Engineer: The target is a TIGR02453 family protein: MTRFTGIPRAAFEFYDSLVAENSKTWWTSHKEQYDGLVVAPLAALLSELEGEFGSAKIFRPYRDVRFAKDKTPYKEYQGAFIGAEDGMGWYVQVGRSGLMLAGGWYSPEGKQIQRYRDAVDSAVGGELEKALGVATKAGLVVGGDIMKTRPRGIPEDHPRLELLRHRTLSVSREYGTPAWVSTRGALTRIRTQWRAMTPLLDWLVDHVGPADDGIPPEPD

The starting design is a 63-residue minibinder: KKLSKEDESAIKFYGEYEGFSDIDYSPENVKEMLKYLEKNKSDEDDRKMRRRIIKILKKFLKQ

A model of the two together, with the target as the first chain:
């Protein structure tokens, strides 16, 4: 088990170089740098956070250009995700612009949206406001995909109208590359920020819950 | 052919995980995506999301 010592500055420089020459040839000749400078520190970080937040999945670095409009073969960032529920969880990203942290609900499904709206329209909608307040007090920014119009059946003066327009709901912050990012102190900072997202994630798990994919539950 | 906002969000989320980003939704590409998804039995932890994406893409092709 490798101890986390920070995201090295060379990881961000790797992404500057990738942006300048995003090709299979360049990637193949720099794969060891990706593994050592990006993946290894990220895996060490996530391993130290696993006891509190759960197991992470480190996203694939490549883009399948067969299906993409952007024909550059590699993503210009590296992400990793810890799932709390279907389409919900904590996220960390490193790339040319630095460290970014996020958390929330990213993959809505119709029944999830209906439960979300029902919950926001009820007494527990105030608890959502409190959970978002914890995140914003920690410097996180509320975001998500928002309907342009008022949802059907919701009055114009609803106290939580803006929240009712959300199809996705997340909080995030971009940190750049301050000195602490390349030290073990980044572990404490990331943990504290993900803890500030946890009231939101708890509310989403409790009141939005799992997606329905049409598959019967697995037998015991 | 059109995807609902919810379906687009789901595919974008899954795509960040699997390497499908900025998708060009031609029928040919969608058919190839379906071949890939139905053939690859990668991680059991994402089986539910994989089935959801397959269902979305099949619905898209039937339009």

Where do they meet?

Analyst: The binder's three helices and their connecting loops lie against a site made mostly of target loops. Helix 1 touches the target's F59, Y77, F81 and Y106 to P108. The loop after it runs along target residues R63 to D70, helix 2 rests on target F67, and helix 3 reaches target K57, D86 and E109. All structures and binding effects here are computed predictions, not measurements.

Engineer: The first candidate makes four changes to the binder: E16R, D45G, D46L and R51F. On the target, E16 contacts F59, K75 and Y77, D45 forms a salt bridge with K57, D46 grazes K57, and R51 lies against I215. What happens?

Analyst: Predicted affinity decreases, so the starting design remains the parent, the one we build on. F51 still meets target I215, but the salt bridges to target K57 and K75 from the changed positions disappear, as does the hydrogen bond to Y77. Removing three acids near lysines may hurt, though no single change can be blamed.

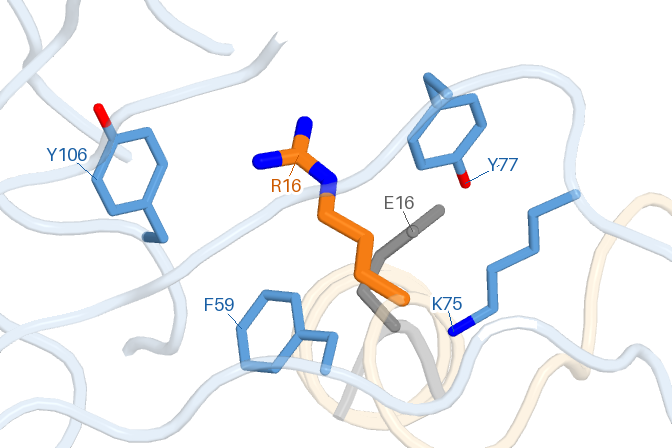
E16R beside target F59, K75, Y77 and Y106, with the old side chain gray, the new one orange and target residues blue. Here and below, any dashes link polar atoms that lie close in one sampled model; the text follows the consensus of the predictions, so the two can differ.

Engineer: What about F20W? That loop phenylalanine sits against the target's D64 and F67.

Analyst: It is predicted to improve binding and is carried forward. W20 has the same partners, and its larger ring probably covers them more fully. Elsewhere, binder Y17 gains a backbone hydrogen bond to target R60 and binder R51 pairs with target D213, while binder D45 loses its salt bridge.

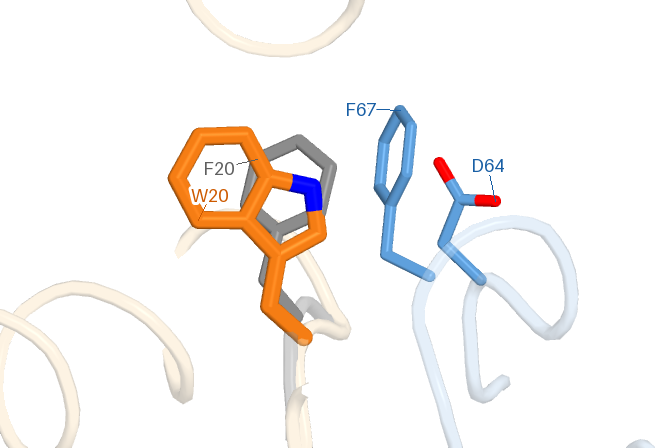
F20W with target D64 and F67.

Engineer: Next come A10T, E18T, G19W and D22H. A10 brushes target S107 and P108, E18 pairs with target R60, and G19 and D22 make backbone hydrogen bonds to target D64 and K69, respectively. D22 also bonds to target D70.

Analyst: The predicted effect is negative. W19 spreads over target R60 and Y62 to D64, and T10 bonds to target P108, but the R60 salt bridge and D70 hydrogen bond are gone. The added packing may not repay those polar losses.

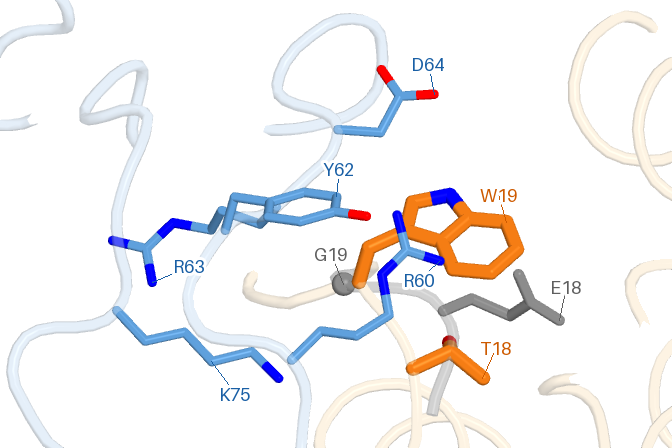
G19W and E18T among target R60, Y62, R63, D64 and K75.

Engineer: How about S21N, D22E, E32D and R52Y? S21 hydrogen-bonds to target R63, D22 holds target K69 and D70, E32 leans on target F67, and R52 contacts target S107 to E109.

Analyst: Predicted affinity decreases sharply. The binder has no reliable placement, so new contacts cannot be read. Disturbing several attachment points together may be too much.

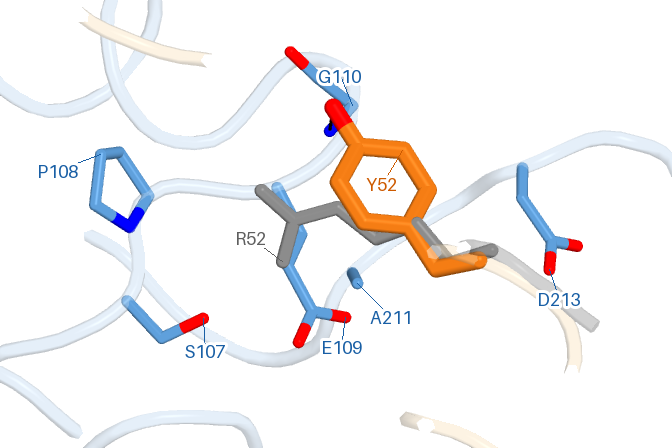
R52Y near target S107, P108, E109, G110, A211 and D213.

Engineer: And G19N alone, at the glycine that bonds to the backbone of target D64?

Analyst: This change is predicted to impair binding, and the parent stays. N19 keeps that bond, adds one to target K75, and touches target R60, Y62 and R63. Those contacts don't explain the decline; perhaps the loop benefits from glycine's backbone freedom.

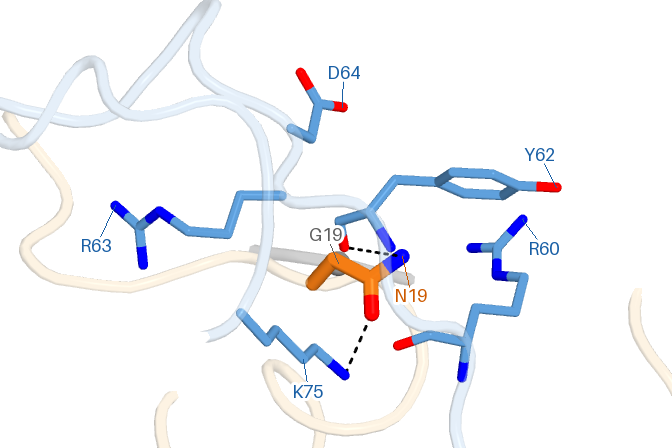
G19N with target R60, Y62, R63, D64 and K75.

Engineer: What does E16Q do? In helix 1, E16 lies against target F59 and Y77, hydrogen-bonds to Y77, and holds target K75 by both a salt bridge and a backbone bond.

Analyst: Predicted affinity is essentially unchanged, so E16 stays. Q16 retains only the F59 contact and backbone bond, suggesting that the charge contributes little.

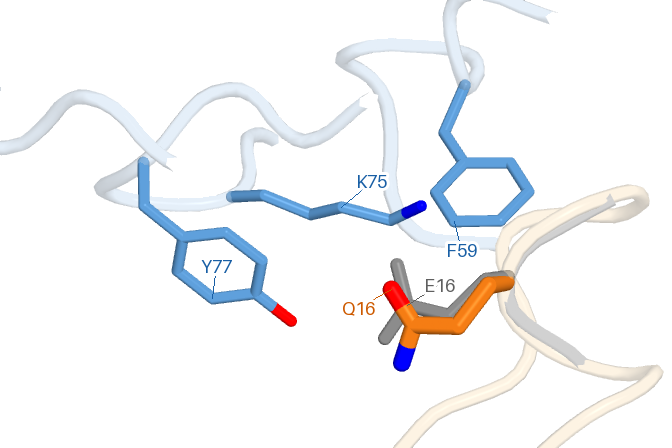
E16Q beside target F59, K75 and Y77.

Engineer: And E16P, starting from those same contacts?

Analyst: The predicted effect is strongly negative, with no dependable binding position. Proline lacks the amide hydrogen that helical bonding uses, so it probably distorts helix 1.

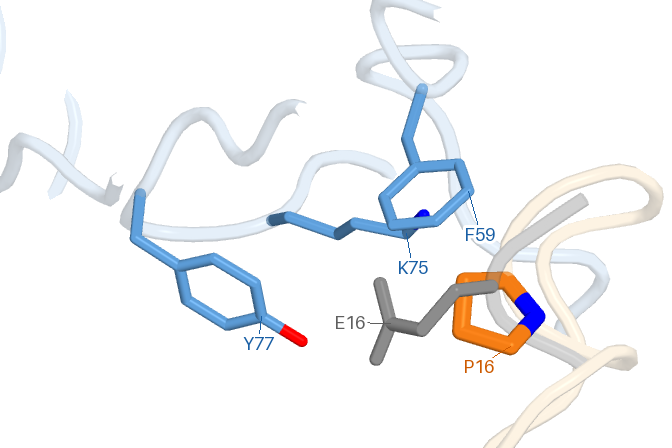
E16P beside target F59, K75 and Y77.

Engineer: Now take S9L, G19N, D46E and R51K. S9 touches target P108, G19 bonds to target D64, D46 has no lasting partner, and R51 contacts target D213 and I215.

Analyst: Predicted affinity increases greatly, and this becomes the parent. L9 reaches across target P108, D145 and R167. N19 keeps its backbone bond and hydrogen-bonds to target Y62 and K75, the longer E46 forms a salt bridge with target K57, and K51 loses steady contact. Since G19N alone is unfavorable, the gain probably depends on its companions, perhaps leucine's extra nonpolar surface or the new charge pair, but neither is isolated.

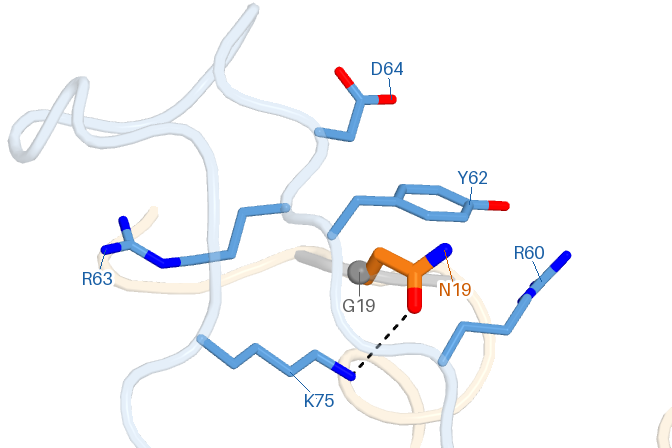
G19N among target R60, Y62, R63, D64 and K75.

Engineer: What of L9A, N19L, I23L and E32W? L9 and N19 have the contacts you just described, I23 skims target F67 and K69, and E32 rests on F67.

Analyst: Together they are predicted to impair binding severely, leaving the binder's placement uncertain. Shrinking L9, removing N19's polar group or crowding target F67 could each contribute.

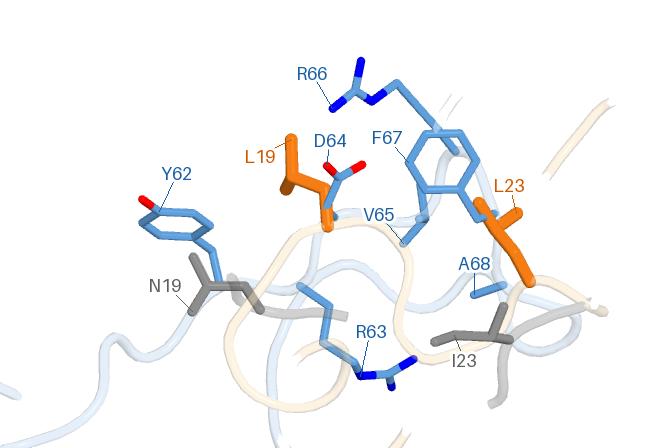
N19L and I23L, laid onto the parent's pose, with target Y62 through A68.

Engineer: And I23V by itself, at that loop residue lightly touching target F67 and K69?

Analyst: The predicted effect is neutral, and I23 is kept. Valine still grazes F67, so the missing methyl group seems to matter little at this edge of the interface.

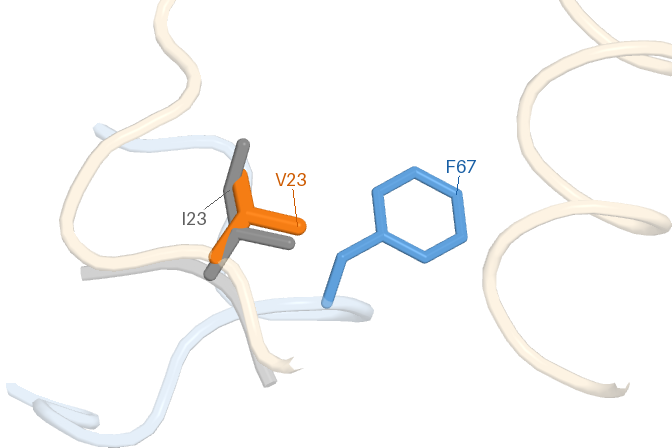
I23V next to target F67.

Engineer: How does F13P fare? From helix 1, F13 nestles against target F81, G87, Y106 and S107.

Analyst: There is a large decrease in predicted affinity, and no trustworthy pose emerges. Proline removes the aromatic ring and probably bends the helix as well.

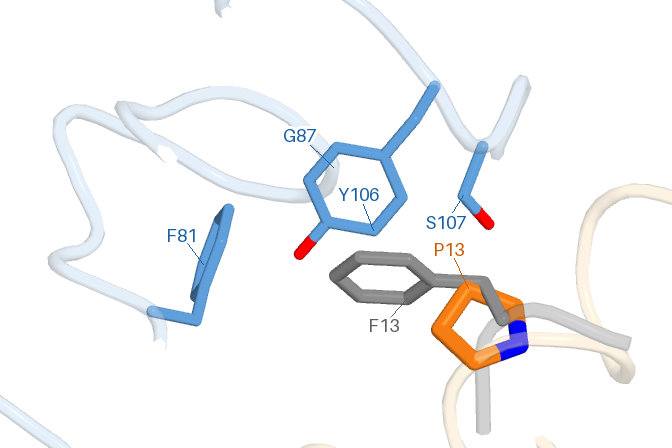
F13P with target F81, G87, Y106 and S107.

Engineer: What about D22E alone? D22 lies against target K69 and D70 and hydrogen-bonds to the backbone of each.

Analyst: It is predicted to impair binding. E22 keeps only the backbone bond to K69. An extra methylene likely carries the carboxylate past the spot where it can bond to D70.

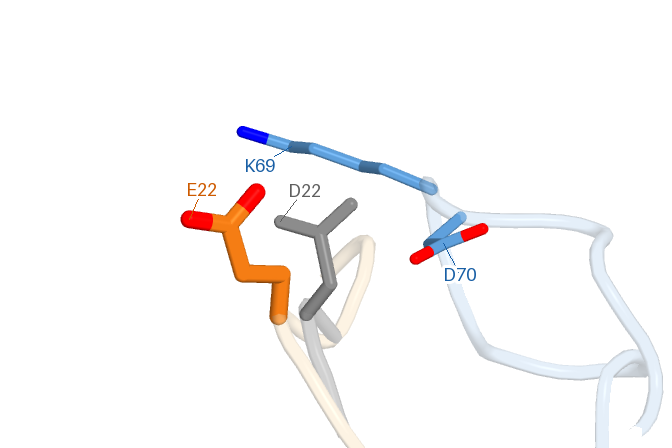
D22E beside target K69 and D70.

Engineer: Then E16L? In this parent, E16 still touches target F59, bonds to Y77 and pairs with K75.

Analyst: Predicted binding holds about level, and the parent is unchanged. L16 contacts only target F59. As with glutamine, a helix-compatible side chain reaching that ring appears sufficient.

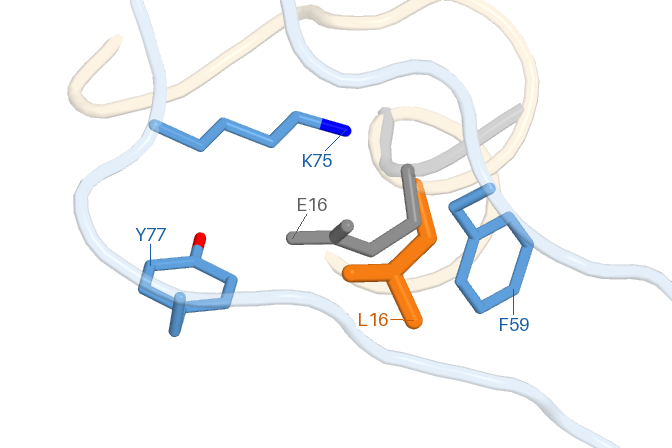
E16L near target F59, K75 and Y77.

Engineer: Suppose F13M replaces the ring lying against target F81, G87, Y106 and S107.

Analyst: Predicted affinity decreases steeply. M13 reaches F81 and S107 but misses G87 and Y106. Methionine is hydrophobic and suits helices, so the ring's broad, flat shape is probably what this patch needs.

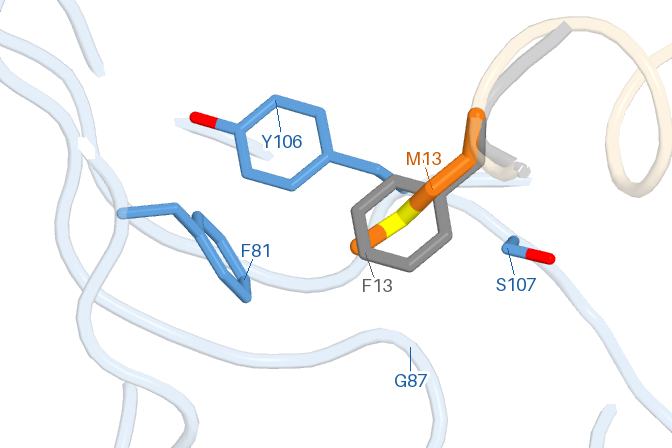
F13M with target F81, G87, Y106 and S107.

Engineer: And A10P? That helix 1 alanine makes only glancing contact with target S107 and P108.

Analyst: Here the predicted effect is negative. P10 presses on target P108 and E109, but binder D43 loses its salt bridge to target K57, and binder K48 its bond to target A211. Strain in the helix may shift the wider interface.

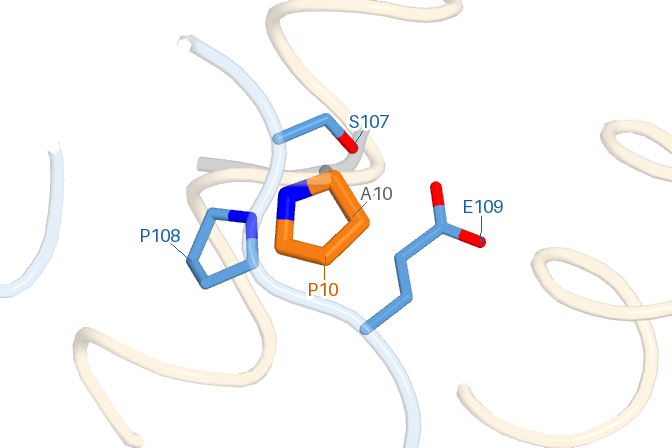
A10P beside target S107, P108 and E109.

Engineer: What about P27E in helix 2, where the proline has no persistent target contact?

Analyst: Predicted affinity stays about the same, so the change is not adopted. E27 finds no steady partner either, which fits a position outside the interface.

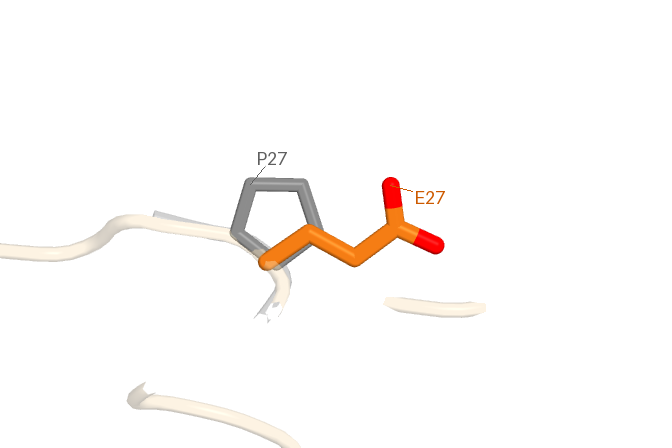
P27E, with no target residue close enough to draw.

Engineer: Consider N19H, D24W, Y36E and R52N. N19 bonds to target Y62, D64 and K75, D24 contacts target F67 and K69, and Y36 brushes target R66. R52 bonds to the backbone of target P108 and lies along E109.

Analyst: This candidate is predicted to impair binding greatly. H19 and W24 preserve their backbone bonds and E36 still brushes R66, but H19 lacks the bonds to target Y62 and K75, and the shorter N52 only grazes target E109. Those losses are plausible causes, though they cannot be separated.

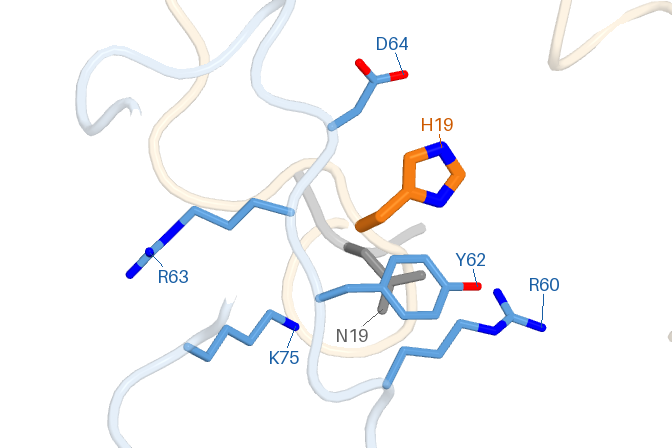
N19H among target R60, Y62, R63, D64 and K75.

Engineer: Which design comes out best overall?

Analyst: The one carrying S9L, G19N, F20W, D46E and R51K, with a confidently modelled interface and far better predicted binding than the start: KKLSKEDELAIKFYGEYENWSDIDYSPENVKEMLKYLEKNKSDEDERKMRKRIIKILKKFLKQ

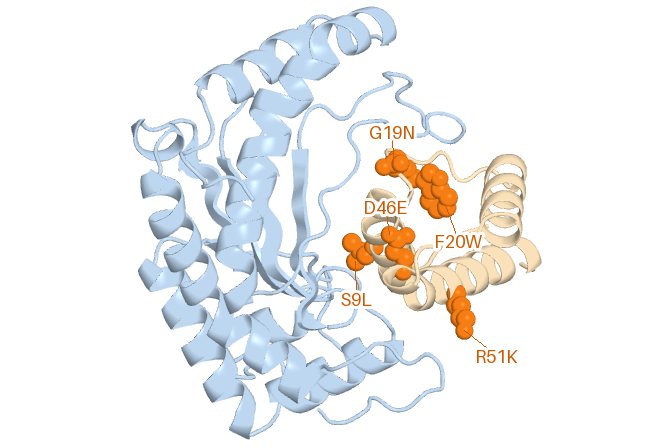
The final complex, with the target pale blue, the binder pale orange and side chains that differ from the start as orange spheres.

Engineer: So what does this target want from a binder?

Analyst: The predictions favor two aromatic anchors: F13 against target F81 and Y106, and W20 against target D64 and F67. They favor a binder loop that pairs its backbone with target D64, F67 and K69, with a short aspartate at position 22. L9, N19, E46 and K51 are favored as a set, which adds packing near target P108, hydrogen bonds to target Y62 and K75, and an acid beside target K57. Binder R52 may be worth keeping, though it is only ever changed alongside others.

Binder position 16 tolerates glutamine or leucine, 23 valine, and 27 glutamate. The predictions argue against proline at 10, 13 or 16 in helix 1, losing the ring at 13, lengthening D22, or introducing N19 without its companion changes.